Client: The target is an OmpA-like domain-containing protein from Flavobacteriaceae, and I have a 90-residue minibinder designed against it.

Target sequence: MYFDFDRYNIRKDAAVELAKILVAMEEYPEIVINIESHTDQRGSEEYNEILSAKRAASTRSWLIENGIAVERLTAKGYGESQPLINCNEGDCSDDDHQLNRRSVFLVQE

Starting binder: MKRLFAIFKRFRKAGYRVRFVFFDFPKGRSVLSLVDDKALIKAFRELLKGKRKYEITLRTRDGNILYILLEKDKNGNVSVYFLLSKRKSR

Modelled complex:
């Protein structure tokens, strides 16, 4: 198994952020959210695709476990395939890599 | 409140999808507790009026700056970015 399960578990500081999303979805019951996860460009493409898919799924599972209906949430990982800053030539700072590591909540309704 | 949902519907009718972008900060505090729905609603309304970008800037107690950047992009999204930055003197 390639996966370090702790690397896609919801951190406590991220859970506070997710709680705000949960409250918003409860307040606006018609909202559907597509969850998209992205990594930086360090490591293999295959590893990052799997990691991002698990992170998106963990985020979706957290919201479902806290009461959001399953049909209101999708999850997809993009790995390193959609960078905001292209780091393929190795000239990125740590801050540049951080800008590629992100979660996107796309509002569909 | 219901104002925000009505705003999302207006963006959808105009061909935009609204998305919220959170960067993976190492060991940071939650910054969403600083976000005022009223300020977000005002920002969204400015984009509906025709602005392409709108910025909200907040200072945290530990000297960081939270940037909330709203922008219309070329792909038909209205993106809301939550960017926590250290002081600009770096």
């Amino acid at each position: 198994m390639y996966f370090d399960f702790d690397r896609y578990n919801i951190r406590k500081d991220a859970a506070v952020e997710l709680a705000k999303i949960l409250v918003a979805m409860e307040e606006y019951p018609e909202i559907v959210i597509n969850i998209e996860s992205h990594t930086d460009q360090r490591g293999s493409e295959e590893y990052n695709e799997i990691l991002s898919a698990k992170r998106a799924a963990s985020t979706r599972s957290w919201l479902i476990e806290n009461g959001i209906a399953v049909e209101r949430l999708t999850a997809k990982g993009y790995g390193e395939s959609q960078p905001l800053i292209n780091c393929n030539e190795g000239d990125c700072s740590d801050d540049d890599h951080q800008l590629n590591r992100r979660s996107v909540f796309l509002v569909q309704e | 409140m219901k104002r925000l949902f009505a705003i999302f519907k207006r963006f959808r009718k105009a061909g935009y999808r609204v998305r919220f972008v959170f960067f993976d900060f190492p060991k940071g505090r939650s910054v969403l507790s600083l976000v005022d729905d009223k300020a977000l609603i005002k920002a969204f309304r400015e984009l509906l009026k025709g602005k392409r970008k709108y910025e909200i800037t907040l200072r945290t107690r530990d000297g960081n700056i939270l940037y909330i950047l709203l922008e219309k992009d070329k792909n038909g999204n209205v993106s809301v970015y939550f960017l926590l930055s250290k002081r600009k003197s770096r």

What is the site like?

Consultant: It centers on the target's strand from Arg102 to Gln108, with neighboring helices and loops. The binder's first strand pairs with it through backbone hydrogen bonds, and the binder's first two helices lie alongside. All structures and outcomes here are computed predictions, and none has been measured.

Client: I'll call the best design so far the parent. The first trial is F8I, in the binder's first helix.

Consultant: Predicted affinity rises, and this becomes the parent. Phe8 rests against the target's Val107, whereas the smaller Ile8 only grazes it. The contacts don't explain the gain.

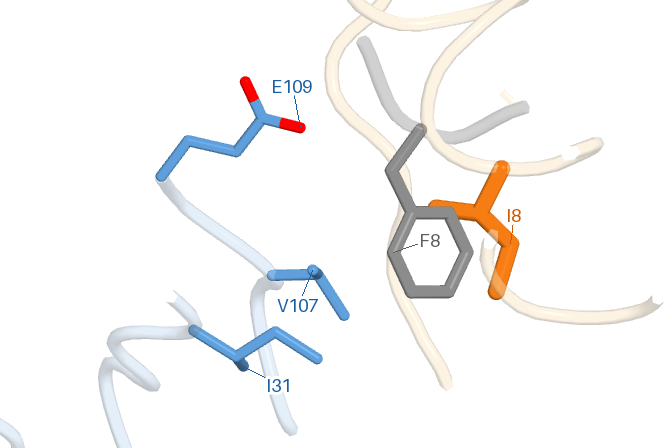
F8I near the target's Ile31, Val107 and Glu109, with the old side chain gray, the new one orange and target residues blue. Each close-up shows one of several predicted models, with close polar atoms joined by dashes; a bond that most other predictions lack is treated as absent in the text.

Client: What about K27M/G28A/L32E, in the second helix?

Consultant: The modelled interaction gets much weaker. Leu32 lies against the target's Glu17 and Lys20 and bonds to both through its backbone, while Glu32 merely brushes the target's Val16. Met27 and Ala28 give up contacts with the target's Arg11 and Asp13. The helix seems to lose its seat, though no single mutation can be blamed.

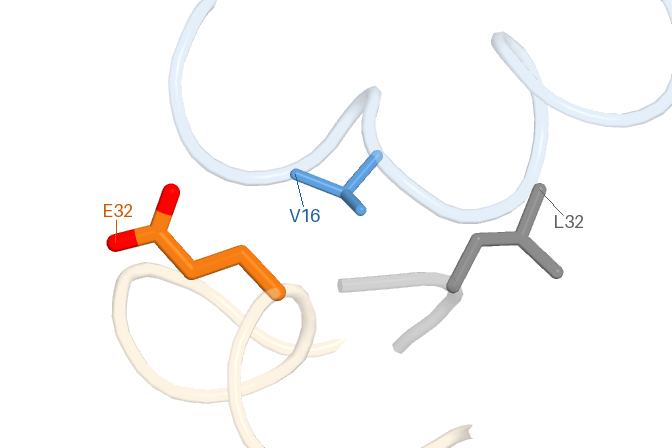
L32E by the target's Val16, with the old binder overlaid on the new pose.

Client: And M1Q/F22R/L84Y, at the N-terminus and in the first and fourth strands?

Consultant: The calculation strongly disfavors it and finds no reliable binding arrangement. The parent's Phe22 pairs with the backbone of the target's Ser103 and covers its Phe105. Putting a charge against that ring may be costly, but the other mutations could contribute.

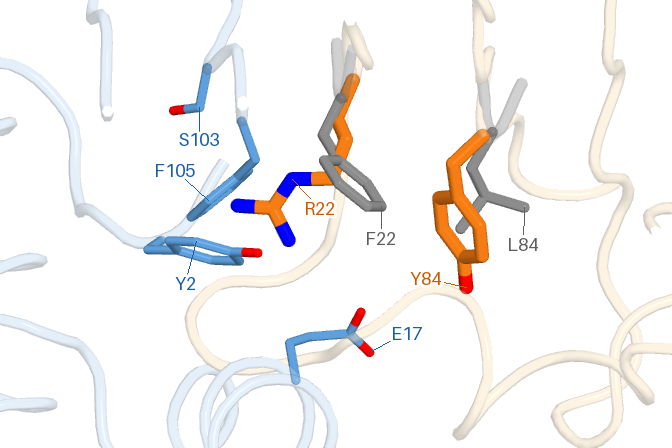
F22R and L84Y overlaid on the parent's pose, with the target's Tyr2, Glu17, Ser103 and Phe105.

Client: How does F23L, in the first strand, fare?

Consultant: Predicted affinity falls sharply. Phe23 reaches the target's Leu84, Leu99 and Arg102, and leucine keeps only the last two. Being hydrophobic is apparently not enough, and the ring's reach probably matters.

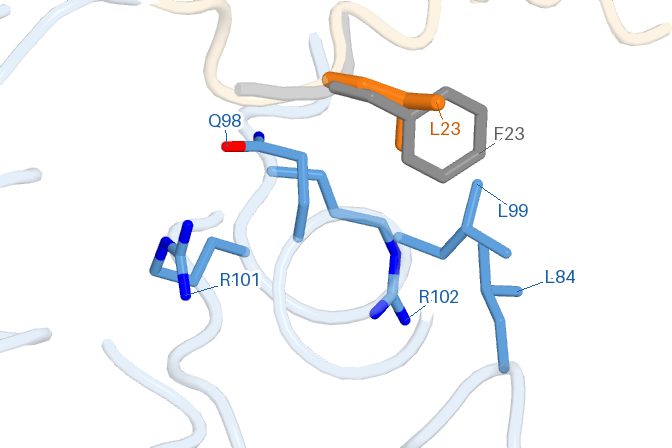
F23L among the target's Leu84, Gln98, Leu99, Arg101 and Arg102.

Client: Next is F20Y/S30G/L32F, across the first strand and second helix.

Consultant: The predicted effect is strongly negative, and the binder's placement becomes uncertain. In the parent, Phe20 touches the target's Val107, Ser30 hydrogen-bonds to its Glu17, and Leu32 meets its Glu17 and Lys20. This trial cannot separate the three changes.

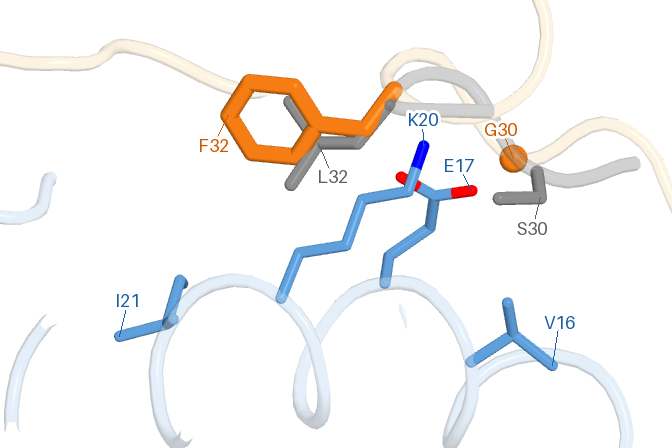
L32F and S30G near the target's Val16, Glu17, Lys20 and Ile21.

Client: What does S30E do alone?

Consultant: It is predicted to be very harmful, again without a dependable pose. Ser30 hydrogen-bonds to the target's Glu17, so glutamate plausibly swaps that bond for repulsion between two acids, at least in this parent.

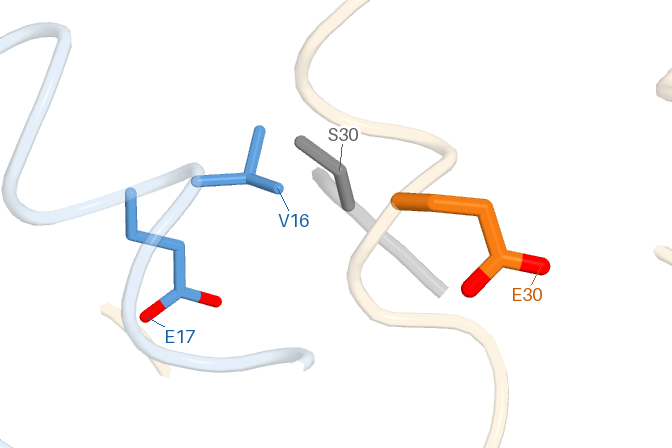
S30E beside the target's Val16 and Glu17.

Client: And F20Y alone?

Consultant: Here the modelled interaction gets far weaker. Tyr20 keeps the backbone hydrogen bond to the target's Phe105 but loses the contact with its Val107. The added hydroxyl may fit poorly in these nonpolar surroundings.

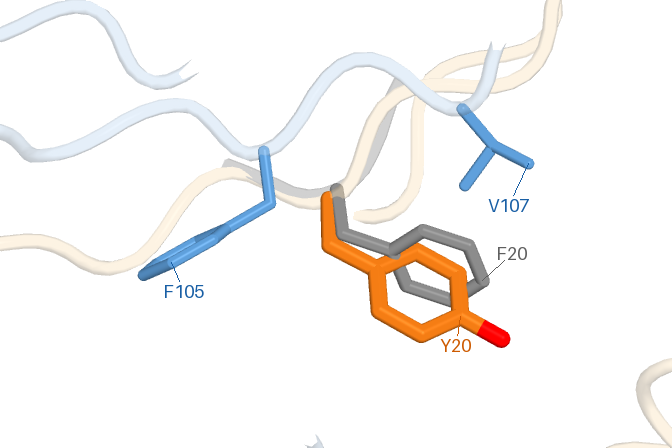
F20Y with the target's Phe105 and Val107.

Client: What of K9R/V18I/K27R, in both helices and the first strand?

Consultant: Predicted affinity is about unchanged, so the parent stays. Arg9 forms a salt bridge with the target's Glu30, and Ile18 adds side-chain contact with its Val107. Arg27 pairs with the target's Asp4 but sits near its like-charged Arg11, which may offset the gains.

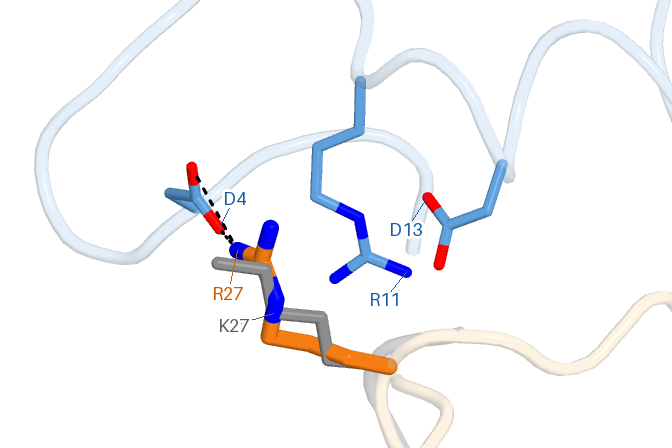
K27R near the target's Asp4, Arg11 and Asp13.

Client: Now R12F/R29F/S30E, in the first two helices.

Consultant: Predicted affinity rises greatly, and all three mutations go into the new parent. Phe12 trades arginine's hydrogen bond to the backbone of the target's Val107 for packing across Val107, Gln108 and Glu109. Arg29 hardly meets the target, whereas Phe29 nestles against its Glu17, Leu18, Ile21 and Phe105. The binder's Lys9 also gains a salt bridge with the target's Glu30.

Burying nonpolar surface probably helps, though the credit can't be divided here. The binder's own Glu30, disfavored alone, only skims the target's Glu17 and may simply be tolerated in this setting.

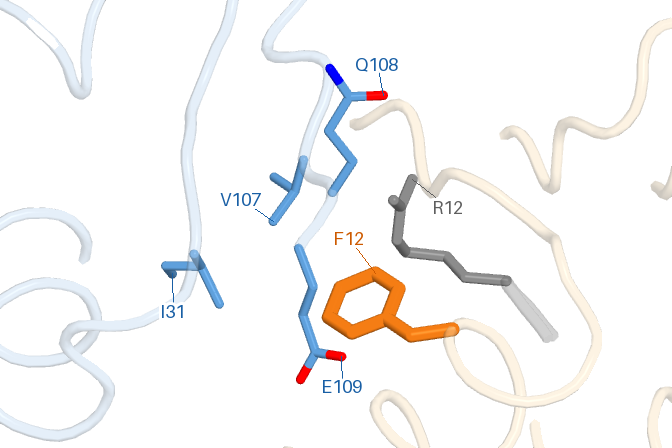
R12F with the target's Ile31, Val107, Gln108 and Glu109.

Client: How about V18K/F29H/L83I, in the first strand, second helix and fourth strand?

Consultant: It is heavily disfavored by the calculation, which yields no trustworthy pose. The parent's Val18 pairs with the target's Val107, its Leu83 touches the target's Leu99, and its Phe29 covers a largely hydrophobic patch. Lysine and histidine may be too polar for their places, but neither is isolated.

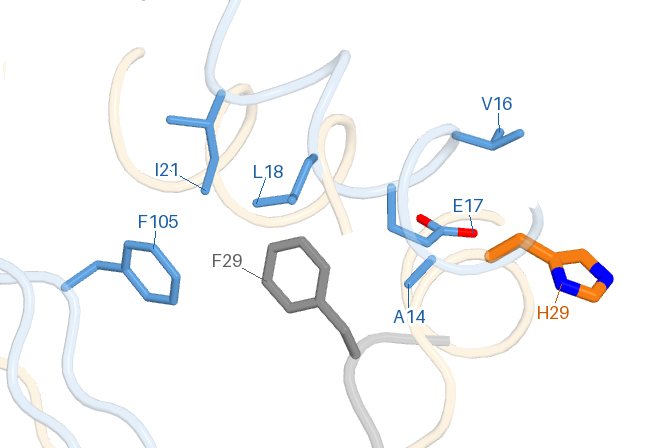
F29H overlaid on the parent's pose, with the target's Ala14, Val16, Glu17, Leu18, Ile21 and Phe105.

Client: And I8F/F25Y/P26E, in the first helix and where a loop enters the second?

Consultant: The modelled interaction gets weaker. Phe25 sits among the target's Ile10, Thr59, Ser103 and Phe105, while Tyr25 moves to its Phe3, Arg55 and Arg102, hydrogen-bonding to Arg55. Glu26 loses proline's contact with the target's Ala14, and neither residue at position 8 makes steady contact. The binder's Arg19 and Phe20 also lose packing, so the cost may be spread out.

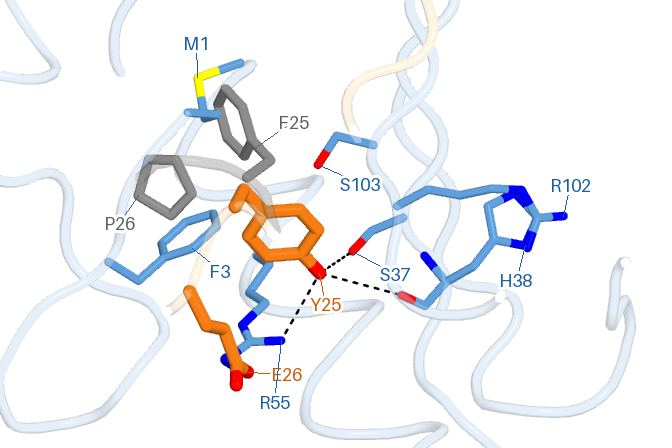
F25Y and P26E, with target residues including Phe3, Arg55, Arg102 and Ser103.

Client: What does F25P do in that loop?

Consultant: It is predicted to be harmless, with no real gain, and the parent stays. Pro25 touches just the target's Arg102 and Ser103, while the binder's Leu32 picks up the target's Glu17 and Ile21. That may compensate, and proline may suit the loop's shape. The ring at position 25 appears dispensable.

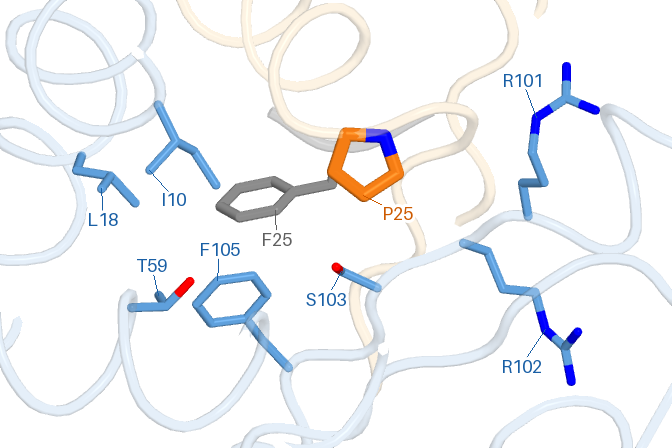
F25P, with target residues including Ile10, Thr59, Arg102, Ser103 and Phe105.

Client: Next comes F12H/F22V/D24I, in the first helix, the first strand and the following loop.

Consultant: Predicted affinity drops steeply, and the pose shifts. Ile24 keeps the backbone bond to the target's Arg101 but cannot form aspartate's salt bridge with it. His12 bonds to the backbone of the target's Val107 but packs only against its Glu109, while Val22 retains the same partners as phenylalanine. The lost charge pair and reduced packing are both plausible causes.

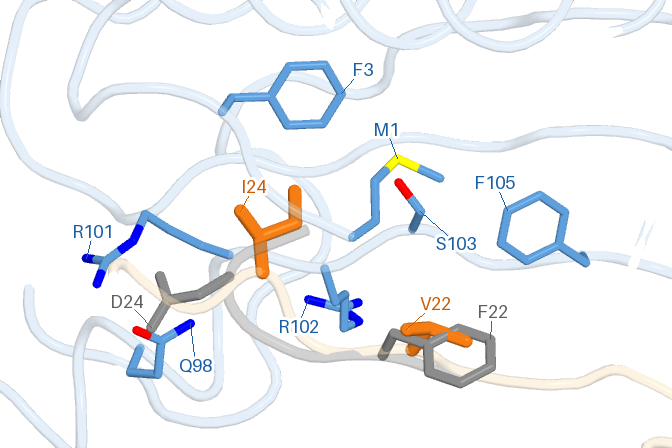
D24I and F22V, with target residues including Phe3, Gln98, Arg101, Ser103 and Phe105.

Client: What about F12K by itself?

Consultant: Its predicted effect is strongly negative. Lys12 hydrogen-bonds to the backbone of the target's Gln108 and still touches its Glu109, but leaves its Val107. A polar bond seems a poor substitute for covering that valine, and several contacts elsewhere go too.

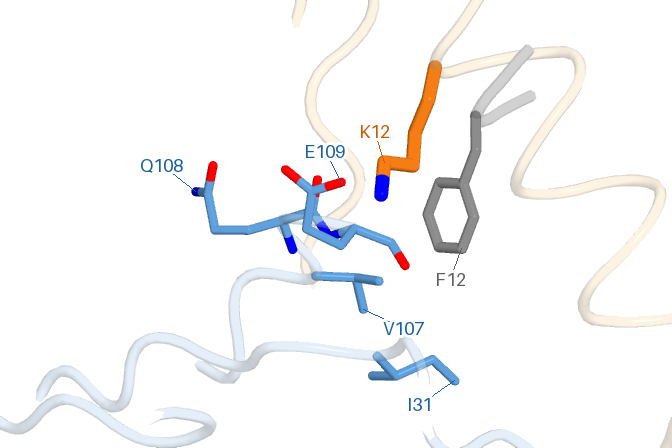
F12K beside the target's Ile31, Val107, Gln108 and Glu109.

Client: And R19H, in the first strand?

Consultant: The calculation disfavors it. Arg19 stretches across the target's Val104 and Leu106, whereas the shorter histidine reaches only Leu106. Arginine's long carbon chain probably serves as a packing surface. The binder's Phe29 also loses the target's Leu18 and Ile21.

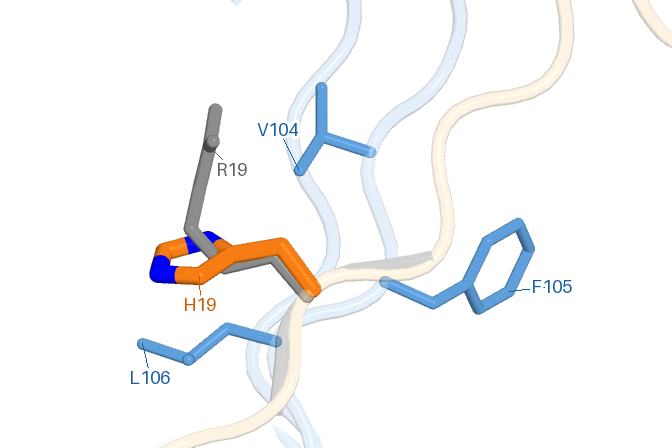
R19H over the target's Val104, Phe105 and Leu106.

Client: How does F12N compare with the parent?

Consultant: The modelled interaction is much weaker. Asn12 makes only glancing contact with the target's Val107, Gln108 and Glu109, and the binder's Lys9 loses its salt bridge. Asparagine is likely too small and polar to replace the ring.

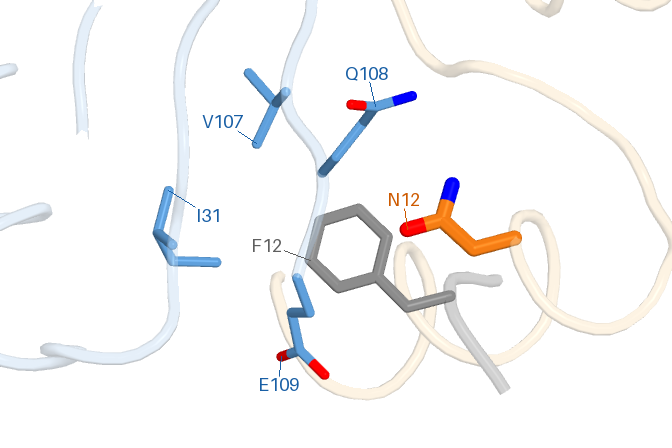
F12N near the target's Ile31, Val107, Gln108 and Glu109.

Client: What happens with F20M/F23M/L32K, in the first strand and second helix?

Consultant: Predicted affinity falls a long way, and no convincing pose emerges. Flexible methionines replace the rings that meet the target's Val107 and its Leu84, Leu99 and Arg102. That fits the earlier sensitivity of both positions, although Lys32 may also be repelled by the target's Lys20.

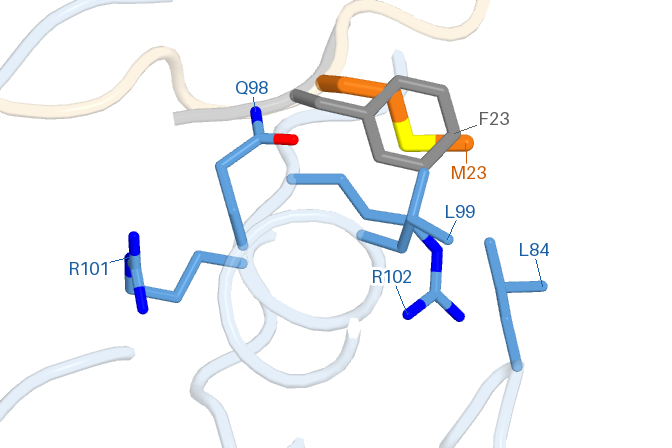
F23M with the target's Leu84, Gln98, Leu99, Arg101 and Arg102.

Client: And F12R/F25E/E30Q, in the two helices and the loop?

Consultant: This is predicted to be very harmful. Arg12 keeps the target's Val107 and Glu109 but loses its Gln108. Glu25 leaves phenylalanine's pocket and scarcely meets the target's Gln98 and Arg101, while Gln30 touches its Tyr2. Since proline is tolerated at position 25, losing that ring is unlikely to be the whole explanation.

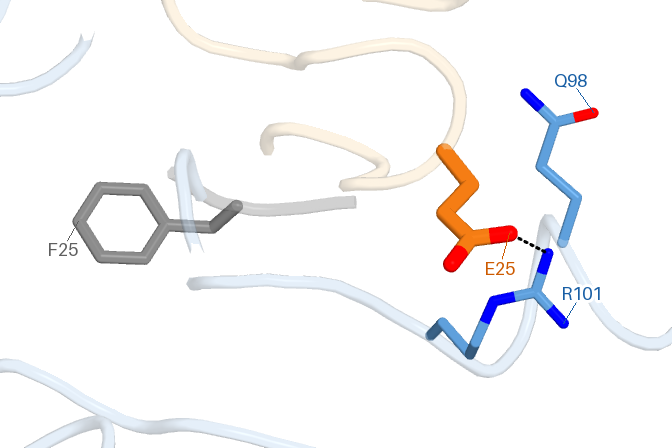
F25E near the target's Gln98 and Arg101, with the old binder overlaid on the new pose.

Client: What about R10E/F12R/N64D, in the first helix and third strand?

Consultant: The calculation strongly disfavors it. Arg12 gains a salt bridge with the target's Glu109 and a hydrogen bond to the backbone of its Val107, but no longer packs against that valine. Positions 10 and 64 have no steady target contact before or after. That points toward position 12, though the added acids could affect the binder's fold or overall charge.

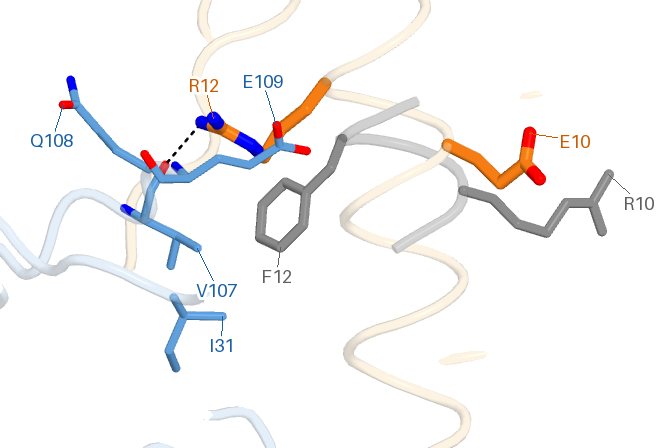
F12R and R10E, with the target's Ile31, Val107, Gln108 and Glu109.

Client: Which design comes out best overall?

Consultant: The one carrying F8I/R12F/R29F/S30E. Its predicted affinity is far above that of the start, and its interface is modelled with confidence.

Final binder: MKRLFAIIKRFFKAGYRVRFVFFDFPKGFEVLSLVDDKALIKAFRELLKGKRKYEITLRTRDGNILYILLEKDKNGNVSVYFLLSKRKSR

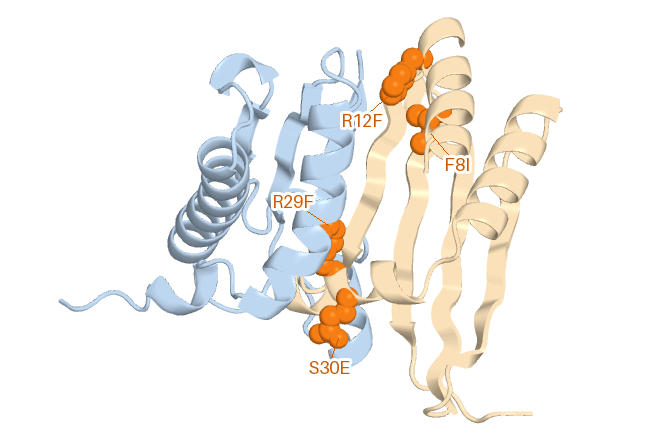
The whole final complex, with the target pale blue, the binder pale orange and side chains that differ from the start as orange spheres.

Client: So what does this target want from a binder?

Consultant: The predictions favor a paired strand with hydrophobic packing on both sides. Binder positions 18, 20, 22 and 24 bond to the backbone of the target's Val107, Phe105, Ser103 and Arg101. Along that strand, the calculation prefers phenylalanine at 20 and 23, and arginine over histidine at 19.

From the first helix, it favors Phe12 over the target's Val107 to Glu109, and isoleucine over phenylalanine at 8 in the starting design. Binder Phe29, against the target's Leu18, Ile21 and Phe105, and Asp24, paired with its Arg101, also look worth keeping, though neither is changed in isolation. Position 25 accepts phenylalanine or proline.

The predictions argue against polar or charged residues at 12, a hydroxyl on the ring at 20, and a smaller side chain at 23. An acid at 30, near the target's Glu17, is risky unless the surrounding design accommodates it. Extra salt bridges and hydrogen bonds are not predicted to make up for lost packing in these trials.